# A nanobody against a RelE/ParE family toxin

The starting design is a nanobody that sits across two helices and a neighbouring strand of its target, a bacterial RelE/ParE family toxin from a type II toxin-antitoxin system. Every structure here is computed, and every binding outcome is inferred from those structures rather than measured.

Target sequence: MSYRIEWLRSAVRELNALPVPVAMRIGEAVGRLAEKPRPSGCKKLTGHKDLWRIRIGNYRVIYFIGDAIKLVRIEKVSDRKDAYR

Starting nanobody: QVQLQESGGGLVQAGGSLRLSCAASGSDGRIFFEGWYRQAPGKQRELVAAIRINGETYYANSVKGRFTISRDNAANTVYLQMNSLKPEDTAVYYCNVIVNSPRSPLGYYWGQGTQVTVSS

This is the structural model for those sequences.
Amino acid sequence: MSYRIEWLRSAVRELNALPVPVAMRIGEAVGRLAEKPRPSGCKKLTGHKDLWRIRIGNYRVIYFIGDAIKLVRIEKVSDRKDAYR
Amino acid sequence: QVQLQESGGGLVQAGGSLRLSCAASGSDGRIFFEGWYRQAPGKQRELVAAIRINGETYYANSVKGRFTISRDNAANTVYLQMNSLKPEDTAVYYCNVIVNSPRSPLGYYWGQGTQVTVSS
């Protein structure tokens, strides 16, 4: 059974601010998390229970996985260079 | 849930034209992005054209000047006008939509695909 994908409102705003081809590529990658929430290349974030990260080009997507309720929640979409803010 | 109906594919001679349609139904939200992808046998699926809700468009370099994406908001339908078709445009074309709905901020939906075949 596939996972439900939810987005925080802030993550929606971050996605909508990106160039069209990047936004579509990220959307496609996020959509695949419904079937495979831990794809090749994902990383679990240290110090955070059930937070994960995938990379798409120069961008990263940070998301929560709730296996018991079959939920993926997208929490942040950011340029990798913004990691030092 | 959103259902997508693609149409307009078929067989056409090189230099010809086709118009693909993707009609969306069952949406309880607003379509944010609509795009057309294509996948030829043995190749990765690629984004061909996309249109954002604010009207901003994108085209892959391989189709610029030949393909035009447009939307009819009243019909909830996106079109891909494909002119000056070449054999390398042969592929299954997929419609993809991103919908912002009350139950989920974003939903991702794919059509079943429509075959486009361009003969020399």

Numbering is sequential along each chain, with no antibody scheme. In the binder's CDR1, Phe32 rests on target Val12 and Asn16, while Phe33 covers target Val20, Ala23 and Met24. In CDR2, Arg52 hydrogen-bonds to target Asn16 and Leu18, and Tyr58 lies against target Val20 and Pro21. CDR3 reaches target Trp7 and Gly27, and the framework meets target Pro21, Met24 and Glu28. Each trial modifies the current lead, the best design so far.

## CDR3 beside target Trp7

Trial 1 puts isoleucine in place of binder Leu106, and predicted binding is about the same. Leucine touches target Trp7, and its isomer touches Val12 as well. The added hydrophobic contact brings no clear gain, so leucine stays.

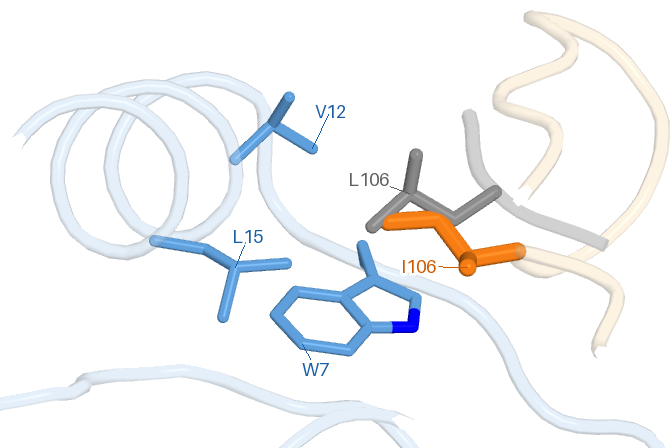
Isoleucine (orange) in place of binder Leu106 (gray), with target Trp7, Val12 and Leu15 (blue). These views use one predicted model apiece and draw its polar contacts as dashes; the description keeps to bonds found in a majority of the models.

Trial 2 gives the binder asparagine in place of Ile53, methionine in place of Val99, threonine in place of Ser104 and leucine in place of Pro105. The variant is predicted to bind more tightly and becomes the current lead. Where proline meets only target Trp7, leucine extends to Leu8 and Arg9, and binder Phe33 gains target Asn16. Binder position 104 shifts from grazing target Ile5 to grazing Trp7, while positions 53 and 99 have no lasting contact before or after. No single substitution can be credited.

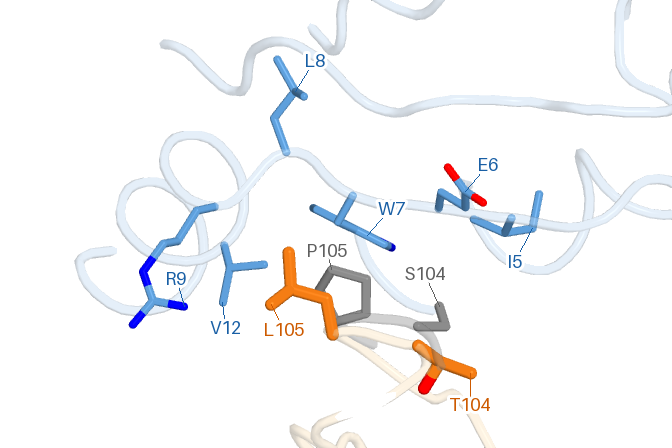
Leucine in place of binder Pro105 and threonine in place of Ser104, along target Ile5 to Arg9.

## Around target Val20 and the flanking helices

In trial 3, histidine in place of binder Glu56 is predicted to impair binding. Glutamate lies against target Val20, but the variant cannot be placed reliably, so histidine's contacts are unknown. Glu56 stays.

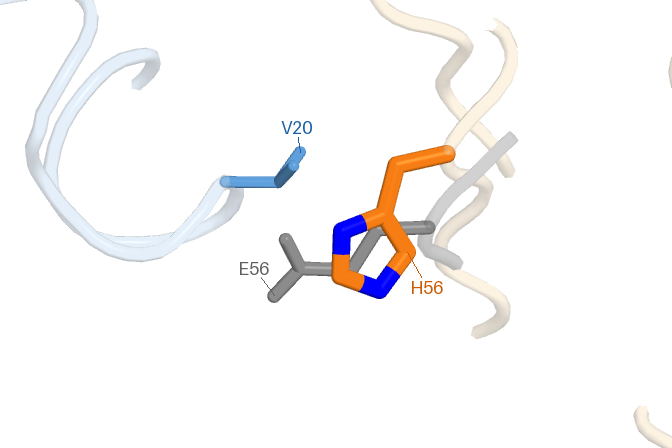
Histidine in place of binder Glu56, beside target Val20.

Trial 4 combines arginine in place of binder Phe33, valine in place of Asn96 and valine in place of Leu105. This design is predicted to bind more weakly and is dropped. In the current lead, Phe33 covers a largely nonpolar patch, Asn96 brushes target Met24, and Leu105 follows target Trp7 to Arg9. Burying a charge in that patch is a plausible cost, though the new arrangement is uncertain and the substitutions are not separated.

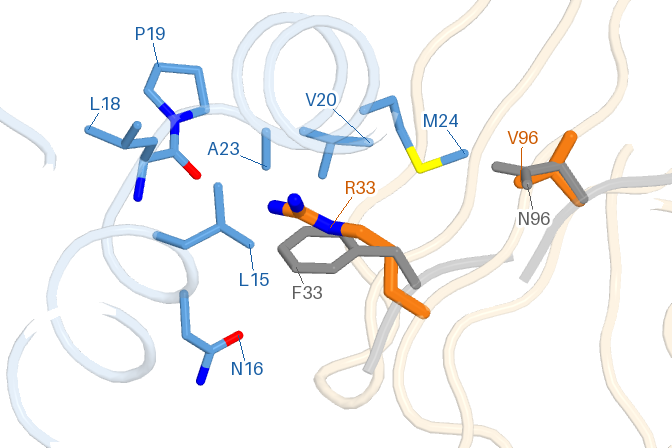
Arginine in place of binder Phe33 and valine in place of Asn96, laid onto the earlier design's pose near target Val20, Ala23 and Met24.

With valine in place of binder Glu56, trial 5 is predicted to bind much more weakly and is set aside. No dependable placement emerges. Glutamate's contact with target Val20 might suggest a hydrophobic site, yet neither valine nor histidine serves. Its charge or flexibility may matter, but the contacts do not say.

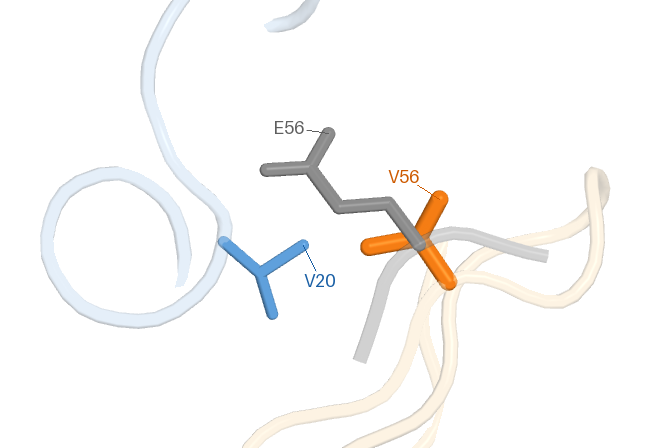
Valine in place of binder Glu56, next to target Val20.

Trial 6 introduces leucine in place of binder Arg52, tryptophan in place of Tyr58 and glutamate in place of Leu106. Together they are predicted to impair binding greatly, and none is kept. The new contacts are unresolved, but chemistry offers several suspects. Leucine cannot reproduce arginine's hydrogen bonds to the target backbone, tryptophan may crowd target Val20 and Pro21, and glutamate brings charge where leucine meets target Trp7 and Val12.

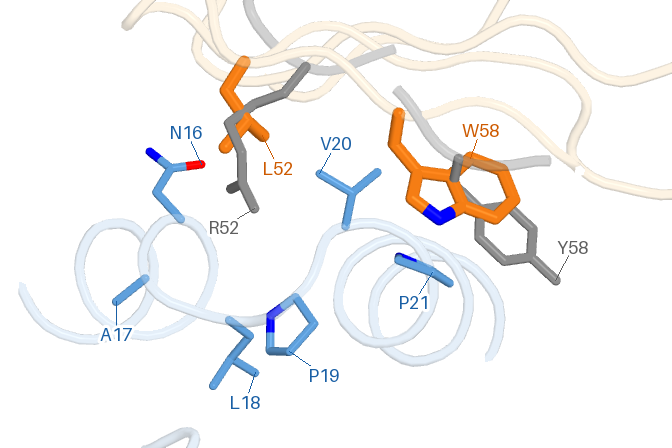
Leucine in place of binder Arg52 and tryptophan in place of Tyr58, with target Asn16 to Pro21.

Trial 7 has glutamate in place of binder Phe32, leucine in place of Glu56, serine in place of Asn96 and isoleucine in place of Tyr108. It is predicted to bind more weakly, so the current lead stands. The binder gives up aromatic rings that rest on target Val12 and Asn16 and on target Gly27, Glu28 and Gly31. It also loses Glu56, already sensitive on its own. With no trustworthy model of the variant, the cause remains open.

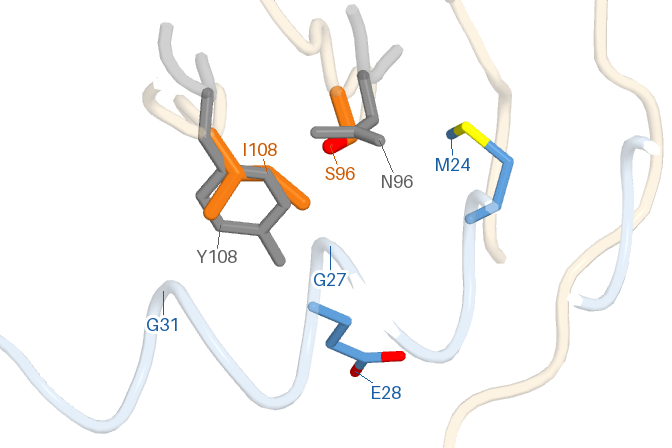
Isoleucine in place of binder Tyr108 and serine in place of Asn96, near target Met24, Gly27, Glu28 and Gly31.

In trial 8, lysine in place of binder Arg52 is predicted to impair binding. Both side chains hydrogen-bond to the backbone of target Asn16 and Leu18 and touch Val20, so the contacts do not explain the loss. Arginine, which is retained, may suit these carbonyls better because its flat guanidinium group spreads donors over a wider span.

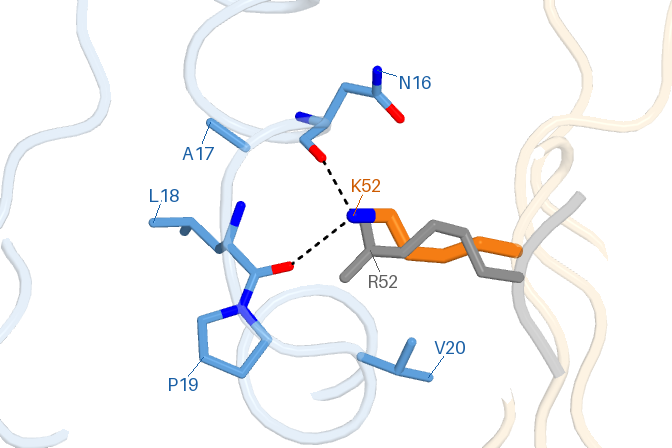
Lysine in place of binder Arg52, facing target Asn16 to Val20.

Trial 9 brings serine in place of binder Arg52, proline in place of Ile98, and tryptophan in place of both Leu106 and Tyr108. The result is predicted to bind far more weakly and is discarded. Its placement is unclear. Serine is probably too short for arginine's hydrogen bonds, proline may distort the backbone where Ile98 meets target Met24, and the tryptophans may be too bulky near target Trp7 and Gly27.

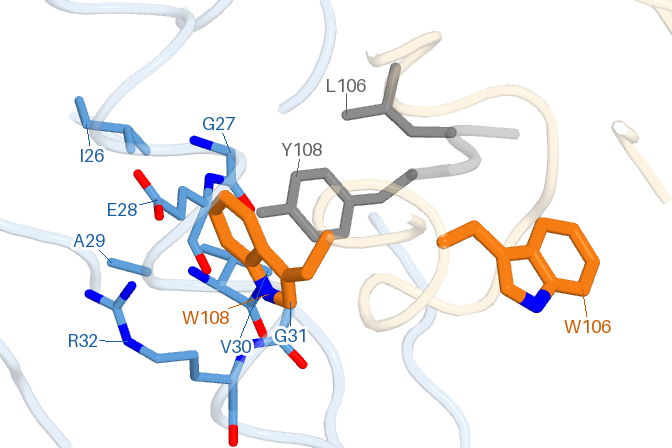
Tryptophan in place of binder Tyr108 and Leu106, laid onto the earlier design's pose beside target Ile26 to Arg32.

## CDR3 and CDR1, from target Trp7 to Met24

Glycine in place of binder Leu105, in trial 10, leaves predicted binding essentially unchanged. Contacts with target Trp7, Leu8 and Arg9 disappear, as does binder Tyr37's contact with target Met24. Leucine stays, but its side chain apparently contributes little, which cautions against crediting it for trial 2.

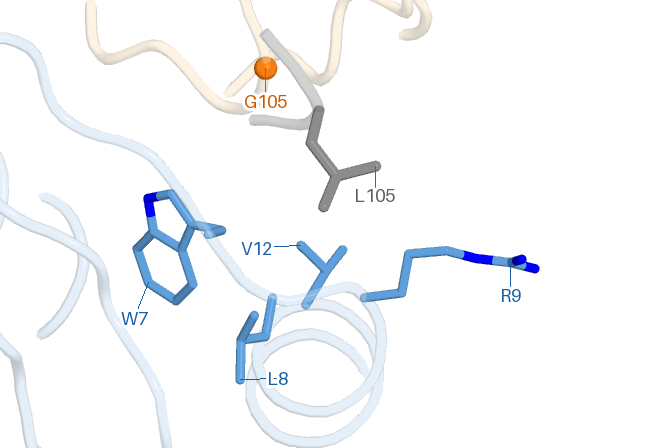
Glycine in place of binder Leu105, with target Trp7, Leu8, Arg9 and Val12.

Trial 11, with valine in place of binder Gly35, is predicted to bind more weakly. Glycine only skims target Met24, whereas valine presses against it. Binder Tyr37 loses that methionine and gains a hydrogen bond to target Glu28, while binder Phe33 loses target Asn16. Glycine, which is kept, probably leaves room for the methionine to settle among its neighbours.

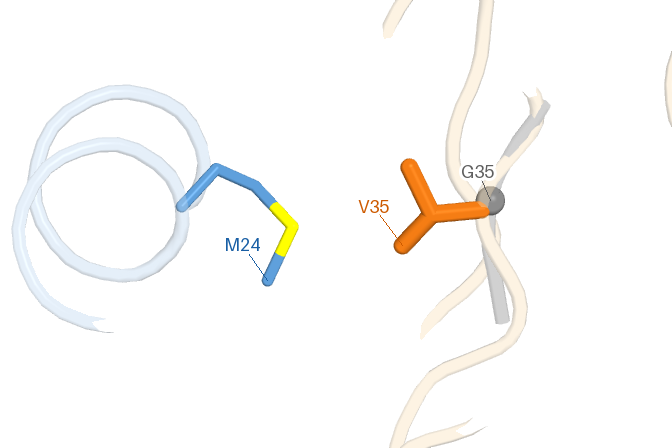
Valine in place of binder Gly35 at target Met24, with the old binder laid onto the new pose.

In trial 12, asparagine in place of binder Phe33 is predicted to impair binding and is not adopted. The phenyl ring spans target Asn16, Val20, Ala23 and Met24, while asparagine's position is uncertain. This isolated change suggests that a small polar group cannot replace the ring's broad nonpolar cover.

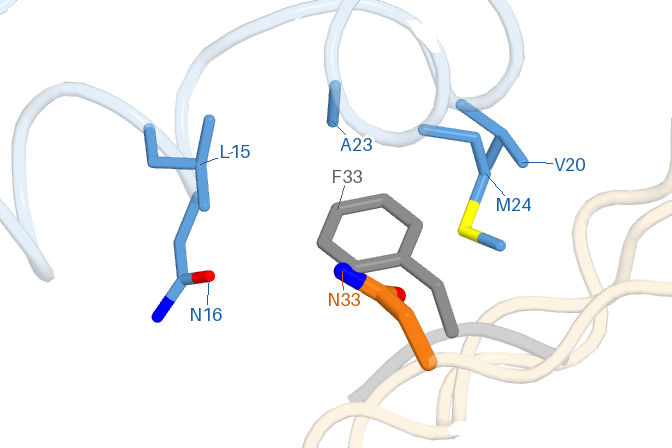
Asparagine in place of binder Phe33, near target Asn16, Val20, Ala23 and Met24.

Trial 13, with leucine in place of binder Phe32, is predicted to bind more tightly and becomes the current lead. Phenylalanine rests on target Val12 and Asn16, which leucine scarcely reaches, so the contacts do not account for the gain. Perhaps the smaller side chain lets the loop sit more comfortably.

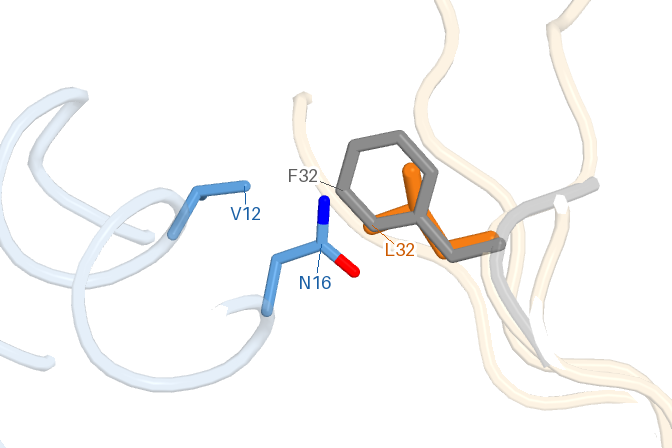
Leucine in place of binder Phe32, beside target Val12 and Asn16.

## CDR3 and CDR2 around the rim

Trial 14 puts aspartate in place of binder Ser101, alanine in place of Gly107 and glutamine in place of Tyr108. The set is predicted to improve binding greatly and is carried forward. Tyrosine lies over target Gly27 and Gly31, whereas glutamine hydrogen-bonds to the Gly27 backbone, which glycine leaves accessible. Binder positions 101 and 107 make no consistent contact in either design. Elsewhere, binder Tyr58 gains a hydrogen bond to target Arg25, and binder Asn96 and Thr104 settle against target Met24 and Ile5 respectively. The gain may reflect this wider adjustment and cannot be assigned to glutamine alone.

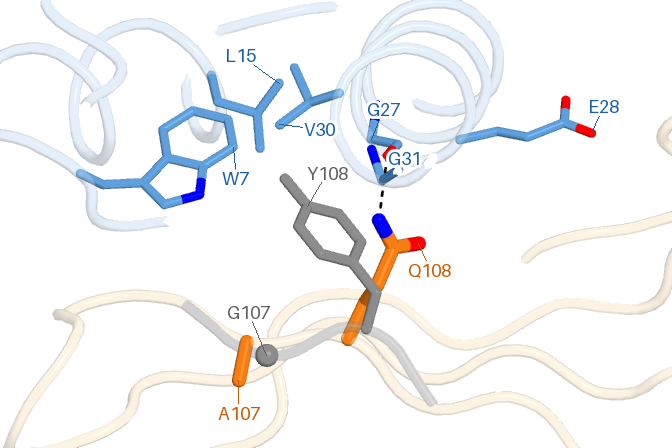
Glutamine in place of binder Tyr108 and alanine in place of Gly107, with target Trp7, Gly27, Glu28 and Gly31.

In trial 15, tyrosine in place of binder Thr104 is predicted to impair binding. Both residues form a main-chain hydrogen bond with target Trp7 and touch Glu6, but tyrosine trades target Ile5 for Arg4. Compact, beta-branched threonine may fit better alongside this strand, and it remains.

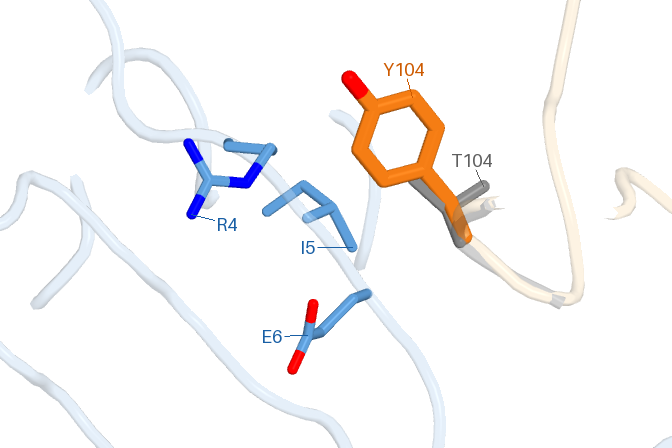
Tyrosine in place of binder Thr104, along target Arg4, Ile5 and Glu6.

Trial 16 combines phenylalanine in place of binder Tyr58, glutamate in place of Arg103, glycine in place of Leu105 and proline in place of Gln108. The variant is predicted to bind much more weakly and is dropped. Phenylalanine keeps target Val20 and Pro21 but lacks the hydroxyl that bonds to Arg25. Proline touches target Gly31 without bonding to Gly27, glycine loses target Trp7 and Arg9, and binder Tyr37 loses its hydrogen bond to the target Met24 backbone. These losses plausibly outweigh any relief from removing a positive charge near target Arg4.

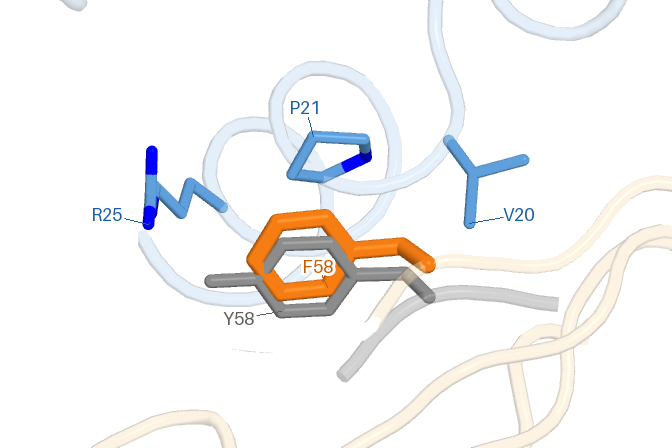
Phenylalanine in place of binder Tyr58, with target Val20, Pro21 and Arg25.

Trial 17 introduces tyrosine in place of binder Ile51, aspartate in place of Tyr58 and methionine in place of Leu106. They are predicted to impair binding severely and are not kept. Binder position 51 still only grazes target Val20, and methionine adds target Leu15. Aspartate retains target Pro21 but loses Val20 and Arg25, while binder Ile98 loses target Met24. Despite new contacts elsewhere with target Val20 and Arg4, removing binder Tyr58 may be too costly, although no trial isolates it.

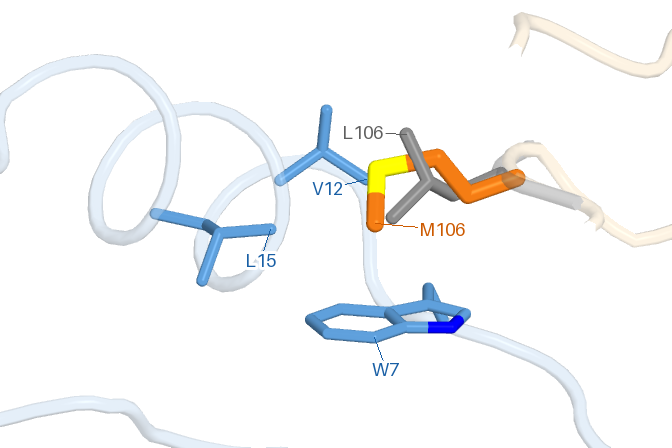
Methionine in place of binder Leu106, near target Trp7, Val12 and Leu15.

## The whole interface

The best design comes from trial 14 and also carries the substitutions of trials 2 and 13. It is predicted to bind far more tightly than the start, with a confidently modelled interface.

Final nanobody: QVQLQESGGGLVQAGGSLRLSCAASGSDGRILFEGWYRQAPGKQRELVAAIRNNGETYYANSVKGRFTISRDNAANTVYLQMNSLKPEDTAVYYCNVIMNDPRTLLAQYWGQGTQVTVSS

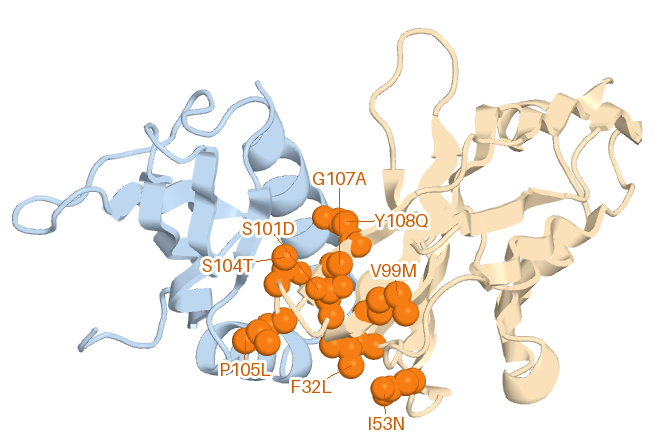
The final complex, with the target pale blue, the binder pale orange and side chains that differ from the start as orange spheres.

The predictions favor nonpolar cover over target Val20, Pro21 and Met24, supplied by binder Phe33, Leu47, Ala50, Tyr58 and Ile98, with Gly35 leaving space. Around this patch they favor hydrogen bonds, from binder Arg52, Tyr37 and Gln108 to the target backbone and between binder Tyr58 and target Arg25. Single substitutions support an aromatic ring at binder position 33, arginine at 52, glutamate at 56, compact threonine at 104 and leucine over phenylalanine at 32. Support for binder Tyr58 and Gln108 comes only from combined changes. Beside target Trp7, binder position 106 accepts leucine or isoleucine, and 105 tolerates even glycine.

The predictions disfavor a polar residue at binder position 33, added bulk at 35 or 104, and the replacements tried for Arg52 and Glu56. Extra contact alone is a poor guide, since valine at 35 touches the target more yet is predicted to impair binding, while leucine at 32 touches it less and is predicted to improve it.